Target, a putative zinc-binding protein from Colwelliaceae: MKNNKPLVFSCSGCSHLATMANDIALTLDSDGIAEMSCISWLMAASDEKIKAKCLGRKVILIEGCGDSCSQDCLIKAGVNIDAHFNISDLGFIARSASDGSLQENSIAMAHVYAELSRLGLSTT

Starting nanobody, numbered sequentially along its chain: QVQLVESGGGLVQPGGRLRLSCAASGFTSPPAYTQWYRQSPGTERELVAAILSVIDRTDYGDSVKGRFTISRDNAKTTVYLEMNSLKPEDTATYYCSAFKSLGQYWGRGTQVTVSS

The two are predicted to dock like this:
């Protein structure tokens, strides 16, 4: 069986924490560590397509808010989450998307990169 | 063999300007998230700017906001820090940093000195 790089999903909330989650997912995709995929695709796709996409692949989920709506979507689609990050767990308080913090973004990026490295989340 | 190399530092008078460059080489593809830090002797490194090159999202520390601009070239291999209205307190070694291959990489730094 062909192994592919991990899949990464991010939430699409309205706060700056959701923006940070999306930025981290984009960085992982551009870095070639993961393939970014969409929750909307997941909710529309057939069970057969979902199974084929996820076969042999680790799944990373990065959420910005505490509602865990993206986690629920993955669970409903039958997708196991191998690494789950909620940016709010770092102690950041949700604010509007325009209120982003350079320091918070840097801390979140470093945390996700370090934790994924510790977990060894890559397949080739 | 992966490398971040800063250039463009020097001595400048207060109110002057400089443009720093951070060139990435040896990477399989250019880093998407690049940061500028600075450090004065006896202090901790201060994060001053970052850019997510994929969508050109930029952010700045409060001490440099409105005076410094981070940008990149079209090939995404070089990130710039345009520094305007320089003050003596901007005197520091400036370091480029990037996230790639589940690691964080650093350049050697370039010295900026603002003095009359």
């Amino acid at each position: 069986m062909k192994n592919n790089k991990p899949l990464v999903f991010s939430c699409s909330g309205c706060s700056h924490l959701a923006t940070m989650a999306n930025d981290i997912a984009l960085t992982l995709d551009s870095d070639g560590i993961a393939e970014m995929s969409c929750i909307s695709w997941l909710m529309a796709a057939s069970d057969e397509k979902i199974k084929a996409k996820c076969l042999g692949r680790k799944v990373i989920l990065i959420e910005g808010c505490g509602d865990s709506c993206s986690q629920d979507c993955l669970i409903k689609a039958g997708v196991n989450i191998d690494a789950h990050f909620n940016i709010s767990d770092l102690g950041f308080i949700a604010r509007s998307a325009s209120d982003g913090s350079l320091q918070e973004n840097s801390i979140a990026m470093a945390h996700v990169y370090a934790e994924l490295s510790r977990l060894g989340l890559s397949t080739t | 063999q992966v490398q971040l190399v800063e250039s463009g530092g020097g001595l400048v008078q207060p109110g002057g300007r400089l443009r720093l460059s951070c060139a990435a080489s040896g990477f399989t593809s250019p880093p998407a998230y690049t940061q500028w830090y600075r450090q004065s002797p006896g202090t901790e490194r201060e994060l001053v700017a970052a850019i997510l090159s994929v969508i050109d999202r930029t952010d700045y520390g409060d001490s440099v906001k409105g005076r410094f601009t981070i940008s990149r070239d079209n090939a995404k291999t070089t990130v710039y820090l345009e520094m305007n209205s320089l003050k003596p307190e901007d005197t520091a070694t400036y370091y480029c940093s990037a996230f790639k291959s589940l690691g964080q990489y650093w350049g050697r730094g370039t010295q900026v000195t603002v003095s009359s």

The site was largely helical, comprising target residues Asp23 to Ile33 and a second stretch from around Leu102 to Ser117, with adjoining loops. The binder's CDR2 lay against target Asp23 and Leu26, its Gln35 and framework Tyr37 hydrogen-bonded to target Ser106, and its CDR3 Phe99 rested on target Met109, Ala110 and Tyr113. All structures and binding effects described here were computed, not measured.

The first design, Leu52 to Asn with Val54 to Ala in CDR2, appeared to improve predicted binding and became the incumbent. Leu52 had lain against target Asp23 and Leu26, whereas Asn52 hydrogen-bonded to target Thr27. Val54 had only grazed target Ser30, but Ala54 settled onto Thr27. Shorter side chains may have let the loop fit this partly polar helix more closely, although neither edit was tested alone.

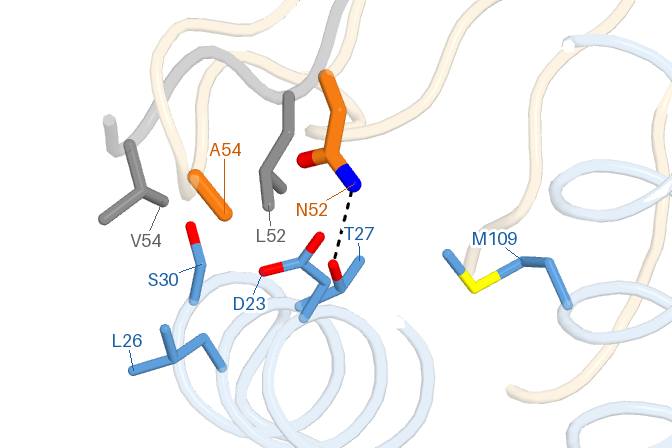
Leu52 to Asn and Val54 to Ala beside target Asp23, Leu26, Thr27 and Ser30, with old side chains gray, new ones orange and target residues blue. These views use one predicted model apiece and draw its polar contacts as dashes; only those that persist from model to model count as bonds in the text.

For Ala54 to Pro, the prediction was reduced binding. The contact moved from target Thr27 to Ser30, and the binder's Arg57 and Lys100 lost hydrogen bonds to the target backbone. Proline's rigid ring may have altered how the loop sat.

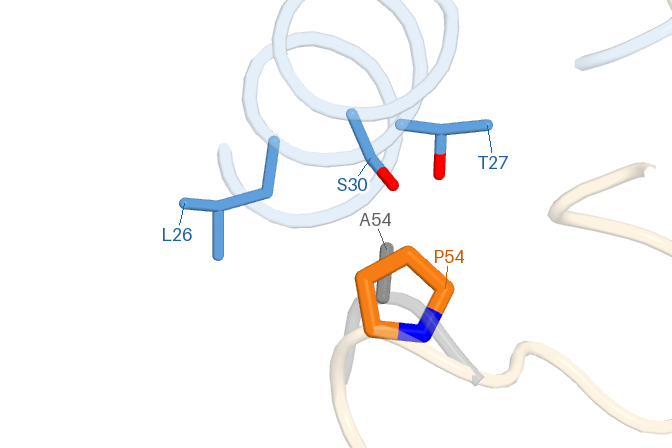
Ala54 to Pro, with target Leu26, Thr27 and Ser30.

Ile55 to Tyr in CDR2, with Gly103 to Val in CDR3, left the modelled hold on the target looser than the incumbent's. Tyr55 covered target Asp23 and Leu26 as isoleucine had, and binder position 103 remained marginal. The added bulk found no new partner, while the binder's Arg57 and Asp59 lost hydrogen bonds to target Gly100 and Asn105, respectively.

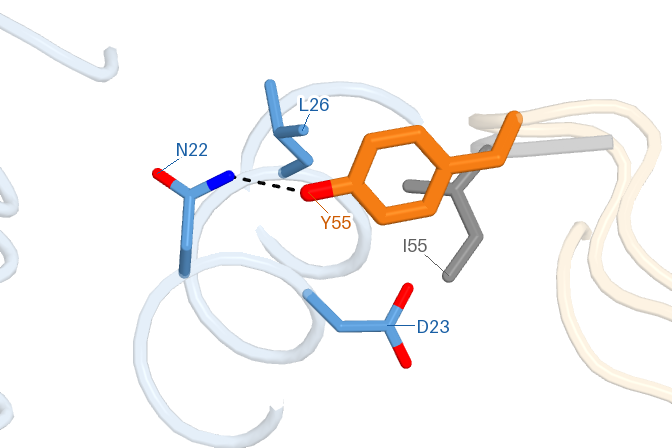
Ile55 to Tyr, with target Asn22, Asp23 and Leu26.

Introducing Lys100 to Ser in CDR3 was predicted to raise binding, and this design became the incumbent. The lysine had formed a salt bridge and a backbone hydrogen bond with target Asp31; serine merely brushed target Ile33 and Tyr113. However, the binder's neighbouring Ser101 now lay against Ile33 and hydrogen-bonded through its backbone to target Ser122. The salt bridge was evidently dispensable, and releasing it may have allowed CDR3 to settle differently.

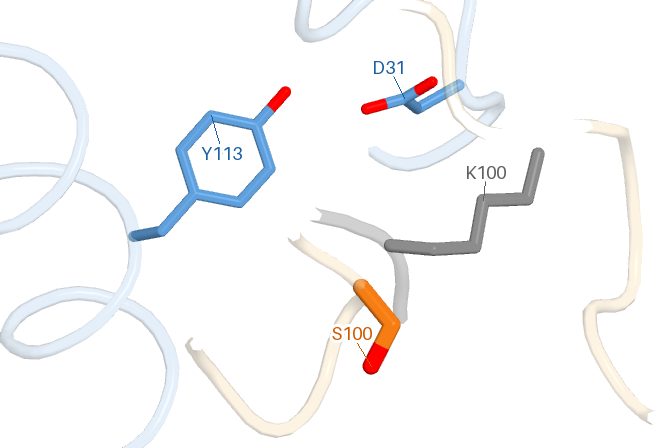
Lys100 to Ser, with target Asp31 and Tyr113.

Asn52 to Leu, Ala54 to Gly and Ser100 to Lys together appeared to impair predicted binding severely. Lys100 recovered its salt bridge with target Asp31, but Leu52 could not hydrogen-bond to target Thr27, Gly54 had no lasting contact, and the binder's Ile55 left target Asp23 and Leu26. The recovered charge pair apparently could not offset a poorly seated CDR2.

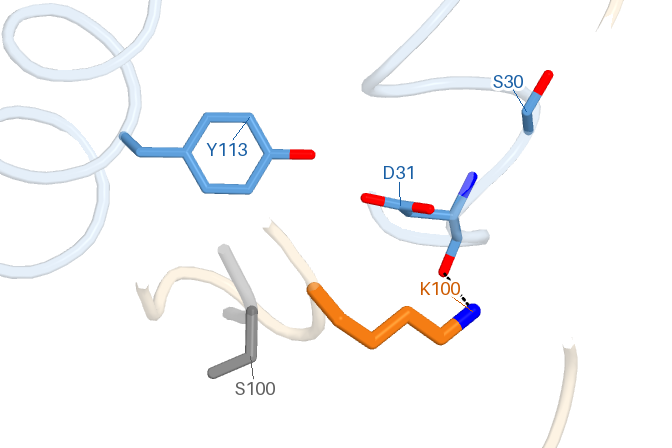
Ser100 to Lys, with target Ser30, Asp31 and Tyr113.

For Phe99 to Tyr with Leu102 to Gln, both in CDR3, the prediction was little change in binding, so the incumbent stayed. Tyr99 lost target Met109 but kept a ring against Ala110 and Tyr113. The binder's Leu102 had by now only skimmed target Ser117 and Thr123, so a polar replacement probably had little to disturb.

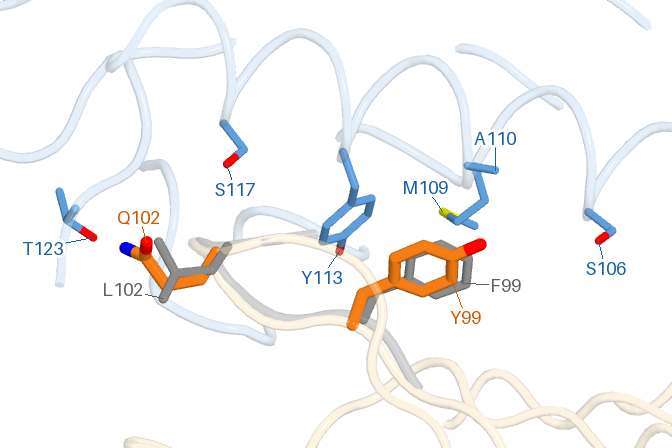
Phe99 to Tyr and Leu102 to Gln, with target Met109, Ala110, Tyr113 and Ser117.

Ser29 to Pro in CDR1 left the modelled hold much as it was and was not retained. Proline rested on target Asp31, which serine had only grazed, but this extra contact brought no evident benefit.

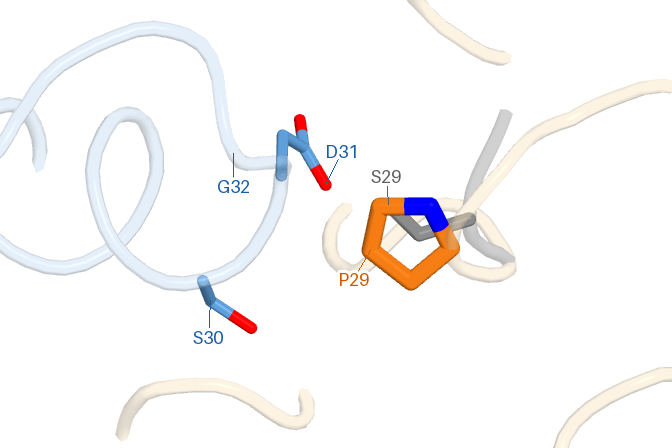
Ser29 to Pro, with target Ser30, Asp31 and Gly32.

Introducing Asn52 to Arg, Asp59 to Ser and Ser100 to Asp was predicted to lower binding sharply. Arg52 kept a hydrogen bond to target Thr27 and reached Asp23, Asn105 and Met109, yet the binder's Ile55 again lost target Asp23 and Leu26. Ser59 largely gave up the contact with target Leu102, and Asp100 remained peripheral. The long arginine may have displaced its own loop, though an acid at binder position 100, near target Asp31, could also have been costly.

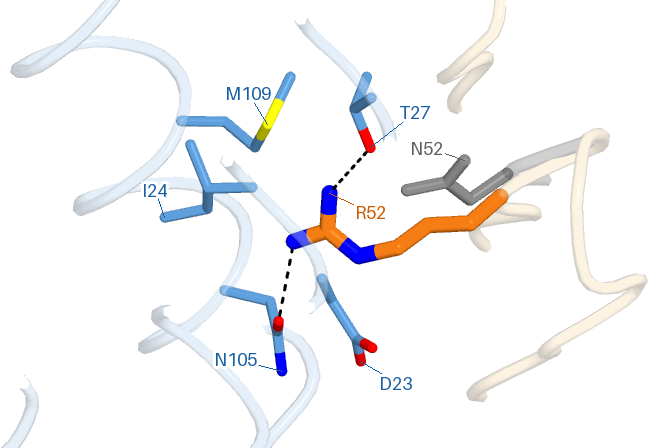
Asn52 to Arg, with target Asp23, Thr27, Asn105 and Met109.

Tyr33 to Phe in CDR1, with Ser100 to Thr and Gly103 to Lys, appeared to impair predicted binding greatly. Phe33 retained tyrosine's contacts with target Ser106 and Met109, while Thr100 and Lys103 scarcely met the target. CDR3 seemed to shift, as the binder's Ser101 left target Ile33 and Ser122 and its Leu102 moved onto target Ile33, Leu116 and Ser117. The contacts did not reveal which edit was responsible.

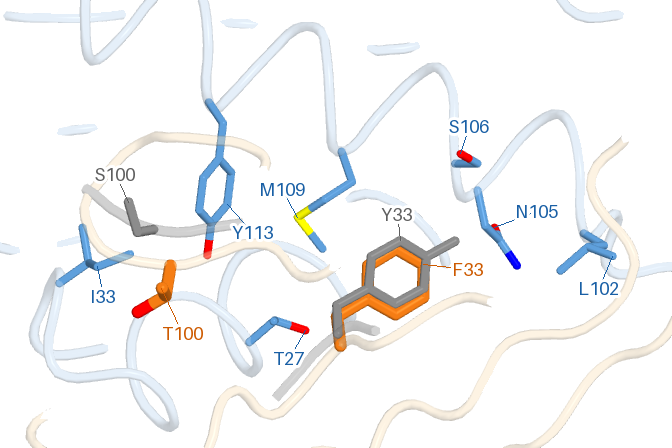
Tyr33 to Phe and Ser100 to Thr, with target Ile33, Ser106, Met109 and Tyr113.

For Ala32 to His, Arg57 to Gln and Phe99 to Trp, the prediction was reduced binding. His32 added contacts with target Ser30 and Asp31, and Trp99 exchanged target Met109 for Ala114. Gln57, however, lost the arginine's salt bridge to target Asp99 and its hydrogen bond to the target Gly100 backbone. Removing a positive charge from this acidic part of the site was a plausible, though unisolated, cause.

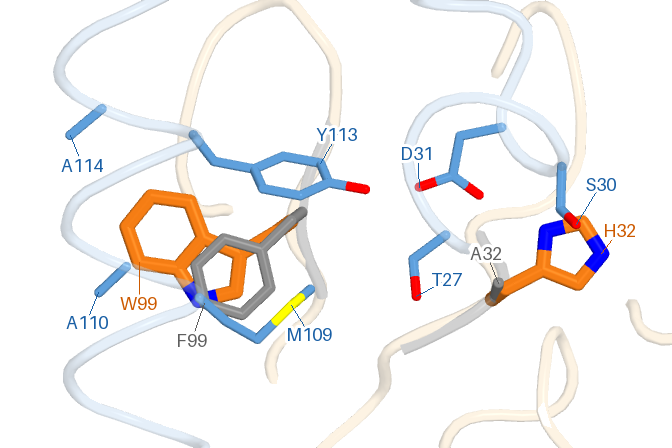
Phe99 to Trp and Ala32 to His, with target Ser30, Asp31, Met109, Tyr113 and Ala114.

Pro31 to Ile, Phe99 to Glu and Leu102 to Phe left the modelled hold far looser. The binder's Ile31 and Phe102 made no stable contact, but they replaced residues that had made little. Glu99 lost target Met109 and put a carboxylate against Ala110 and Tyr113, and the binder's Tyr37 lost its hydrogen bond to target Ser106. A charge on this nonpolar patch seemed the likeliest liability.

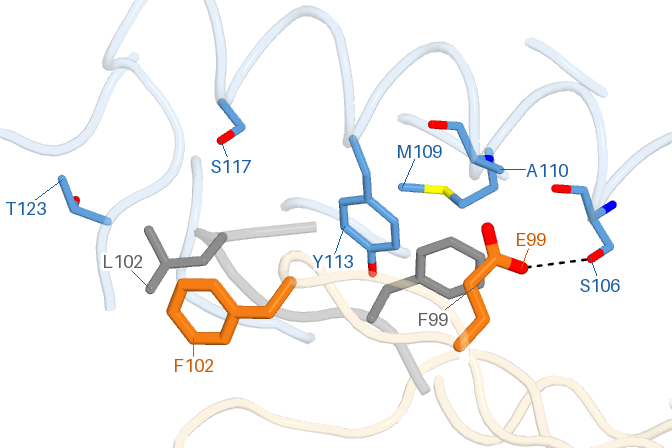
Phe99 to Glu and Leu102 to Phe, with target Met109, Ala110, Tyr113 and Ser117.

Introducing Pro31 to Phe, Ser100 to Tyr and Leu102 to Pro was predicted to leave binding essentially intact, and the incumbent was kept. Both new aromatic rings stayed at the margin, like their predecessors, while the binder's Pro102 gained a backbone contact with target Ser117. These positions apparently had room for very different shapes.

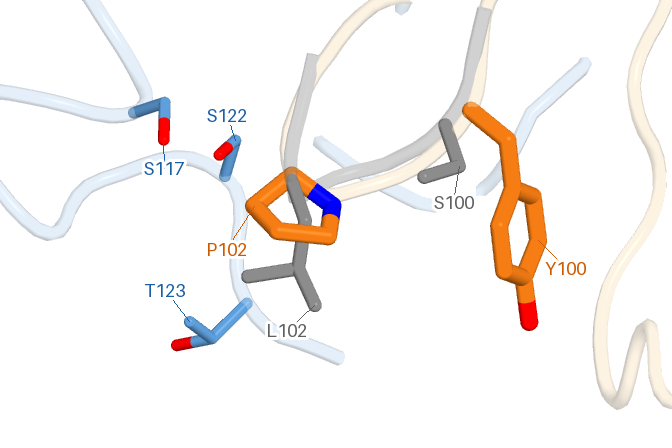
Leu102 to Pro and Ser100 to Tyr, with target Ser117, Ser122 and Thr123.

Ser29 to Gly with Phe99 to Tyr appeared to have no clear effect on predicted binding and was not adopted. Gly29 gave up only faint contacts with target Ser30 and Asp31. Tyr99 covered target Met109, Ala110 and Tyr113 as phenylalanine had, again suggesting that either ring suited this patch.

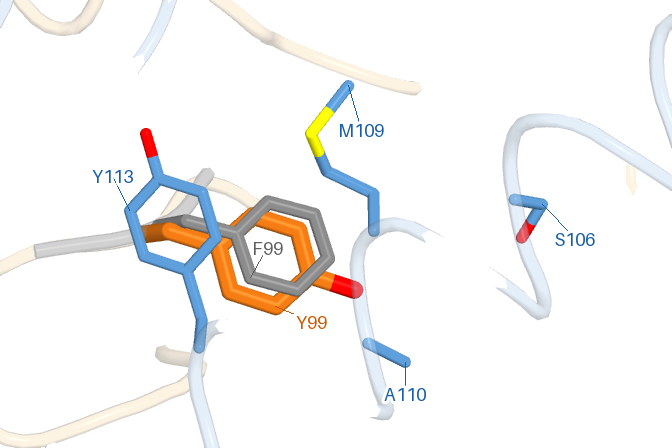
Phe99 to Tyr, with target Met109, Ala110 and Tyr113.

For Asn52 to Phe with Ser101 to Arg, the prediction was greatly reduced binding. The binder's Arg101 kept serine's contacts and added hydrogen bonds to the backbone of target Gly32 and Ser122. Phe52 traded the hydrogen bond to target Thr27 for contacts with Asp23, Asn105 and Met109, and the binder's Ile55 came off target Leu26. That loss had also followed replacement of Asn52 by leucine and arginine, which pointed to crowding there without clearing Arg101.

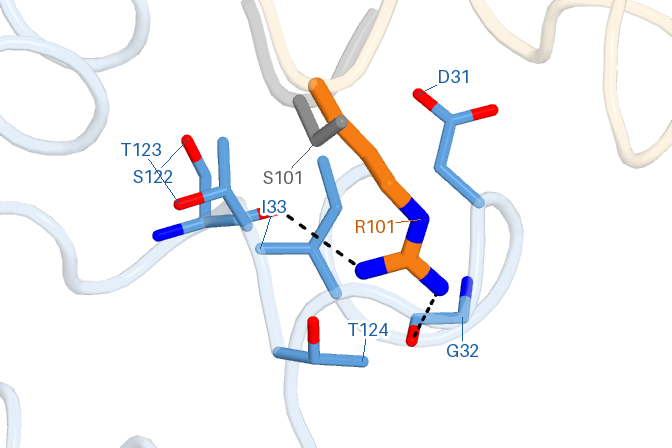
Ser101 to Arg, with target Gly32, Ile33 and Ser122.

Ser53 to Gly, Asp59 to Gln and Ser100 to His left the modelled hold tighter, and the design became the incumbent. Binder position 53 made no lasting contact before or after. Gln59 kept the aspartate's contact with target Leu102 and added hydrogen bonds to target Asn105 and the Gly100 backbone. His100 came to rest on target Asp31, and the binder's Arg57 gained a salt bridge to target Asp23. Glutamine is longer than aspartate and can donate hydrogen bonds, which may have suited this polar region, but the three edits were not separated.

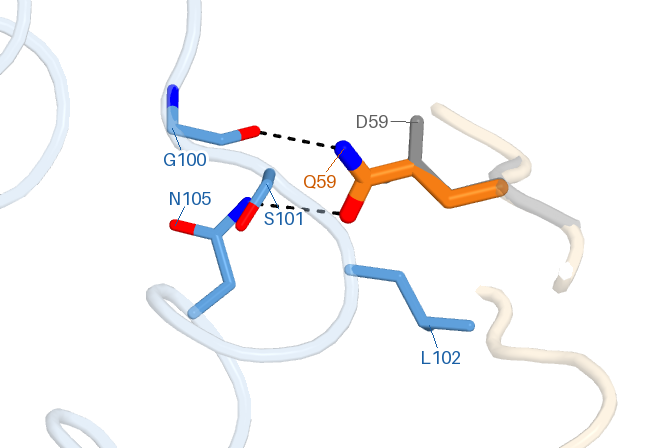
Asp59 to Gln, with target Gly100, Leu102 and Asn105.

Introducing Pro31 to Asn and Ala54 to Tyr was predicted to lower binding. Asn31 lost proline's faint contact, while Tyr54 spread from target Thr27 across Ser30 and Asp31. The binder's Ser29 and Ala32 lost their hydrogen bonds to that aspartate, and its His100 also withdrew. The large ring may have displaced better-placed neighbours.

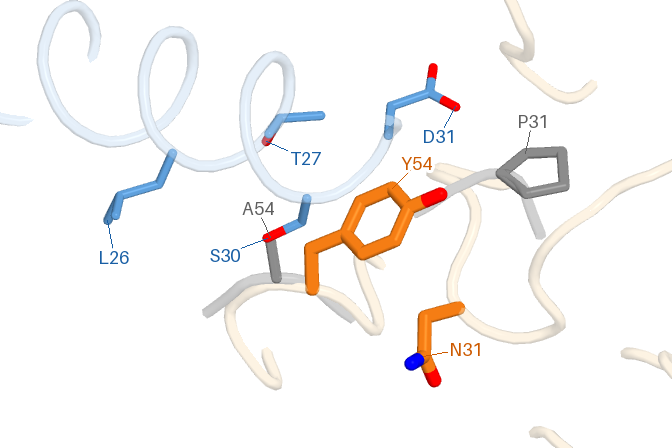
Ala54 to Tyr and Pro31 to Asn, with target Thr27, Ser30 and Asp31.

Pro31 to Leu, Gln59 to Met and Ser101 to Arg appeared to impair predicted binding markedly. Leu31 did not engage the target. Met59 lay against target Leu102 and Asn105 but could not reproduce glutamine's hydrogen bonds. The binder's Arg101 bonded through its backbone to target Asp31 instead of Ser122, and its Tyr37 lost the bond to target Ser106. The damage was probably shared across this polar network.

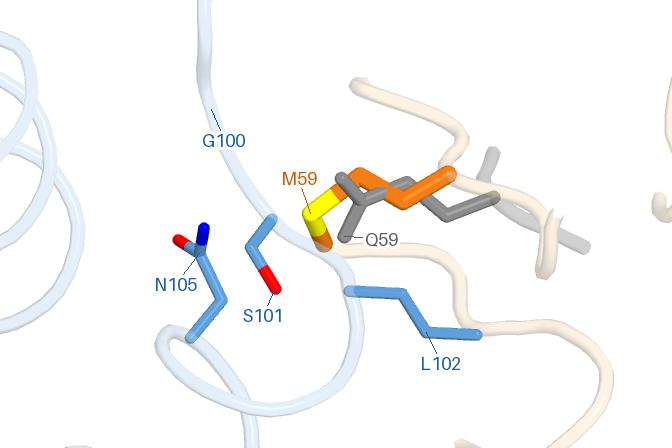
Gln59 to Met, with target Gly100, Leu102 and Asn105.

The best design overall therefore carried Leu52 to Asn, Ser53 to Gly, Val54 to Ala, Asp59 to Gln and Lys100 to His. It was predicted to bind far better than the starting nanobody, with a confidently modelled interface.

Final sequence: QVQLVESGGGLVQPGGRLRLSCAASGFTSPPAYTQWYRQSPGTERELVAAINGAIDRTQYGDSVKGRFTISRDNAKTTVYLEMNSLKPEDTATYYCSAFHSLGQYWGRGTQVTVSS

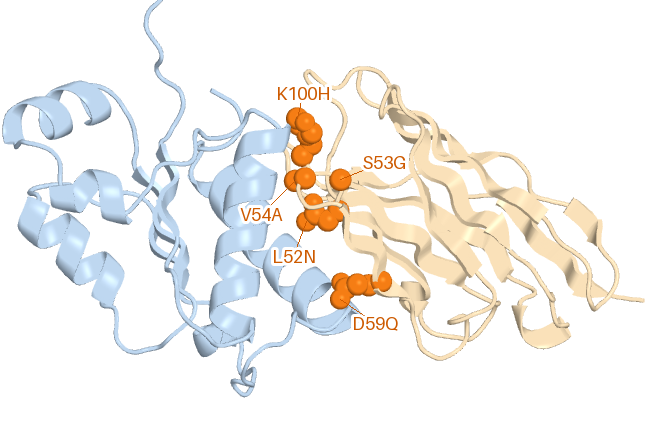
The final complex, with the target pale blue, the binder pale orange and side chains that differ from the start shown as orange spheres.

The predictions favored a compact CDR2 against the target's Asp23 to Thr27 helix, with a small polar asparagine at binder position 52, alanine at 54, and isoleucine at 55 covering target Leu26. They also favored arginine at binder position 57 for target Asp23 and Asp99, and glutamine at 59 for target Gly100, Leu102 and Asn105. The target's Met109, Ala110 and Tyr113 were well served by phenylalanine or tyrosine at binder position 99. The binder's Tyr33 on target Met109, and its Gln35 and Tyr37 at target Ser106, were retained throughout the improvements. In CDR3, serine or histidine was preferred to lysine at position 100, with serine kept at 101, while binder positions 29 and 102 tolerated variety.

The features to avoid were proline at binder position 54 and, on the less certain evidence of combined edits, bulk at 52, 54 or 55, an acid at 99, arginine at 101, and loss of the charge at 57 or the amide at 59. A side chain that reached more of the target often did so as its neighbours lost their own contacts, and the predictions favored keeping the whole loop seated.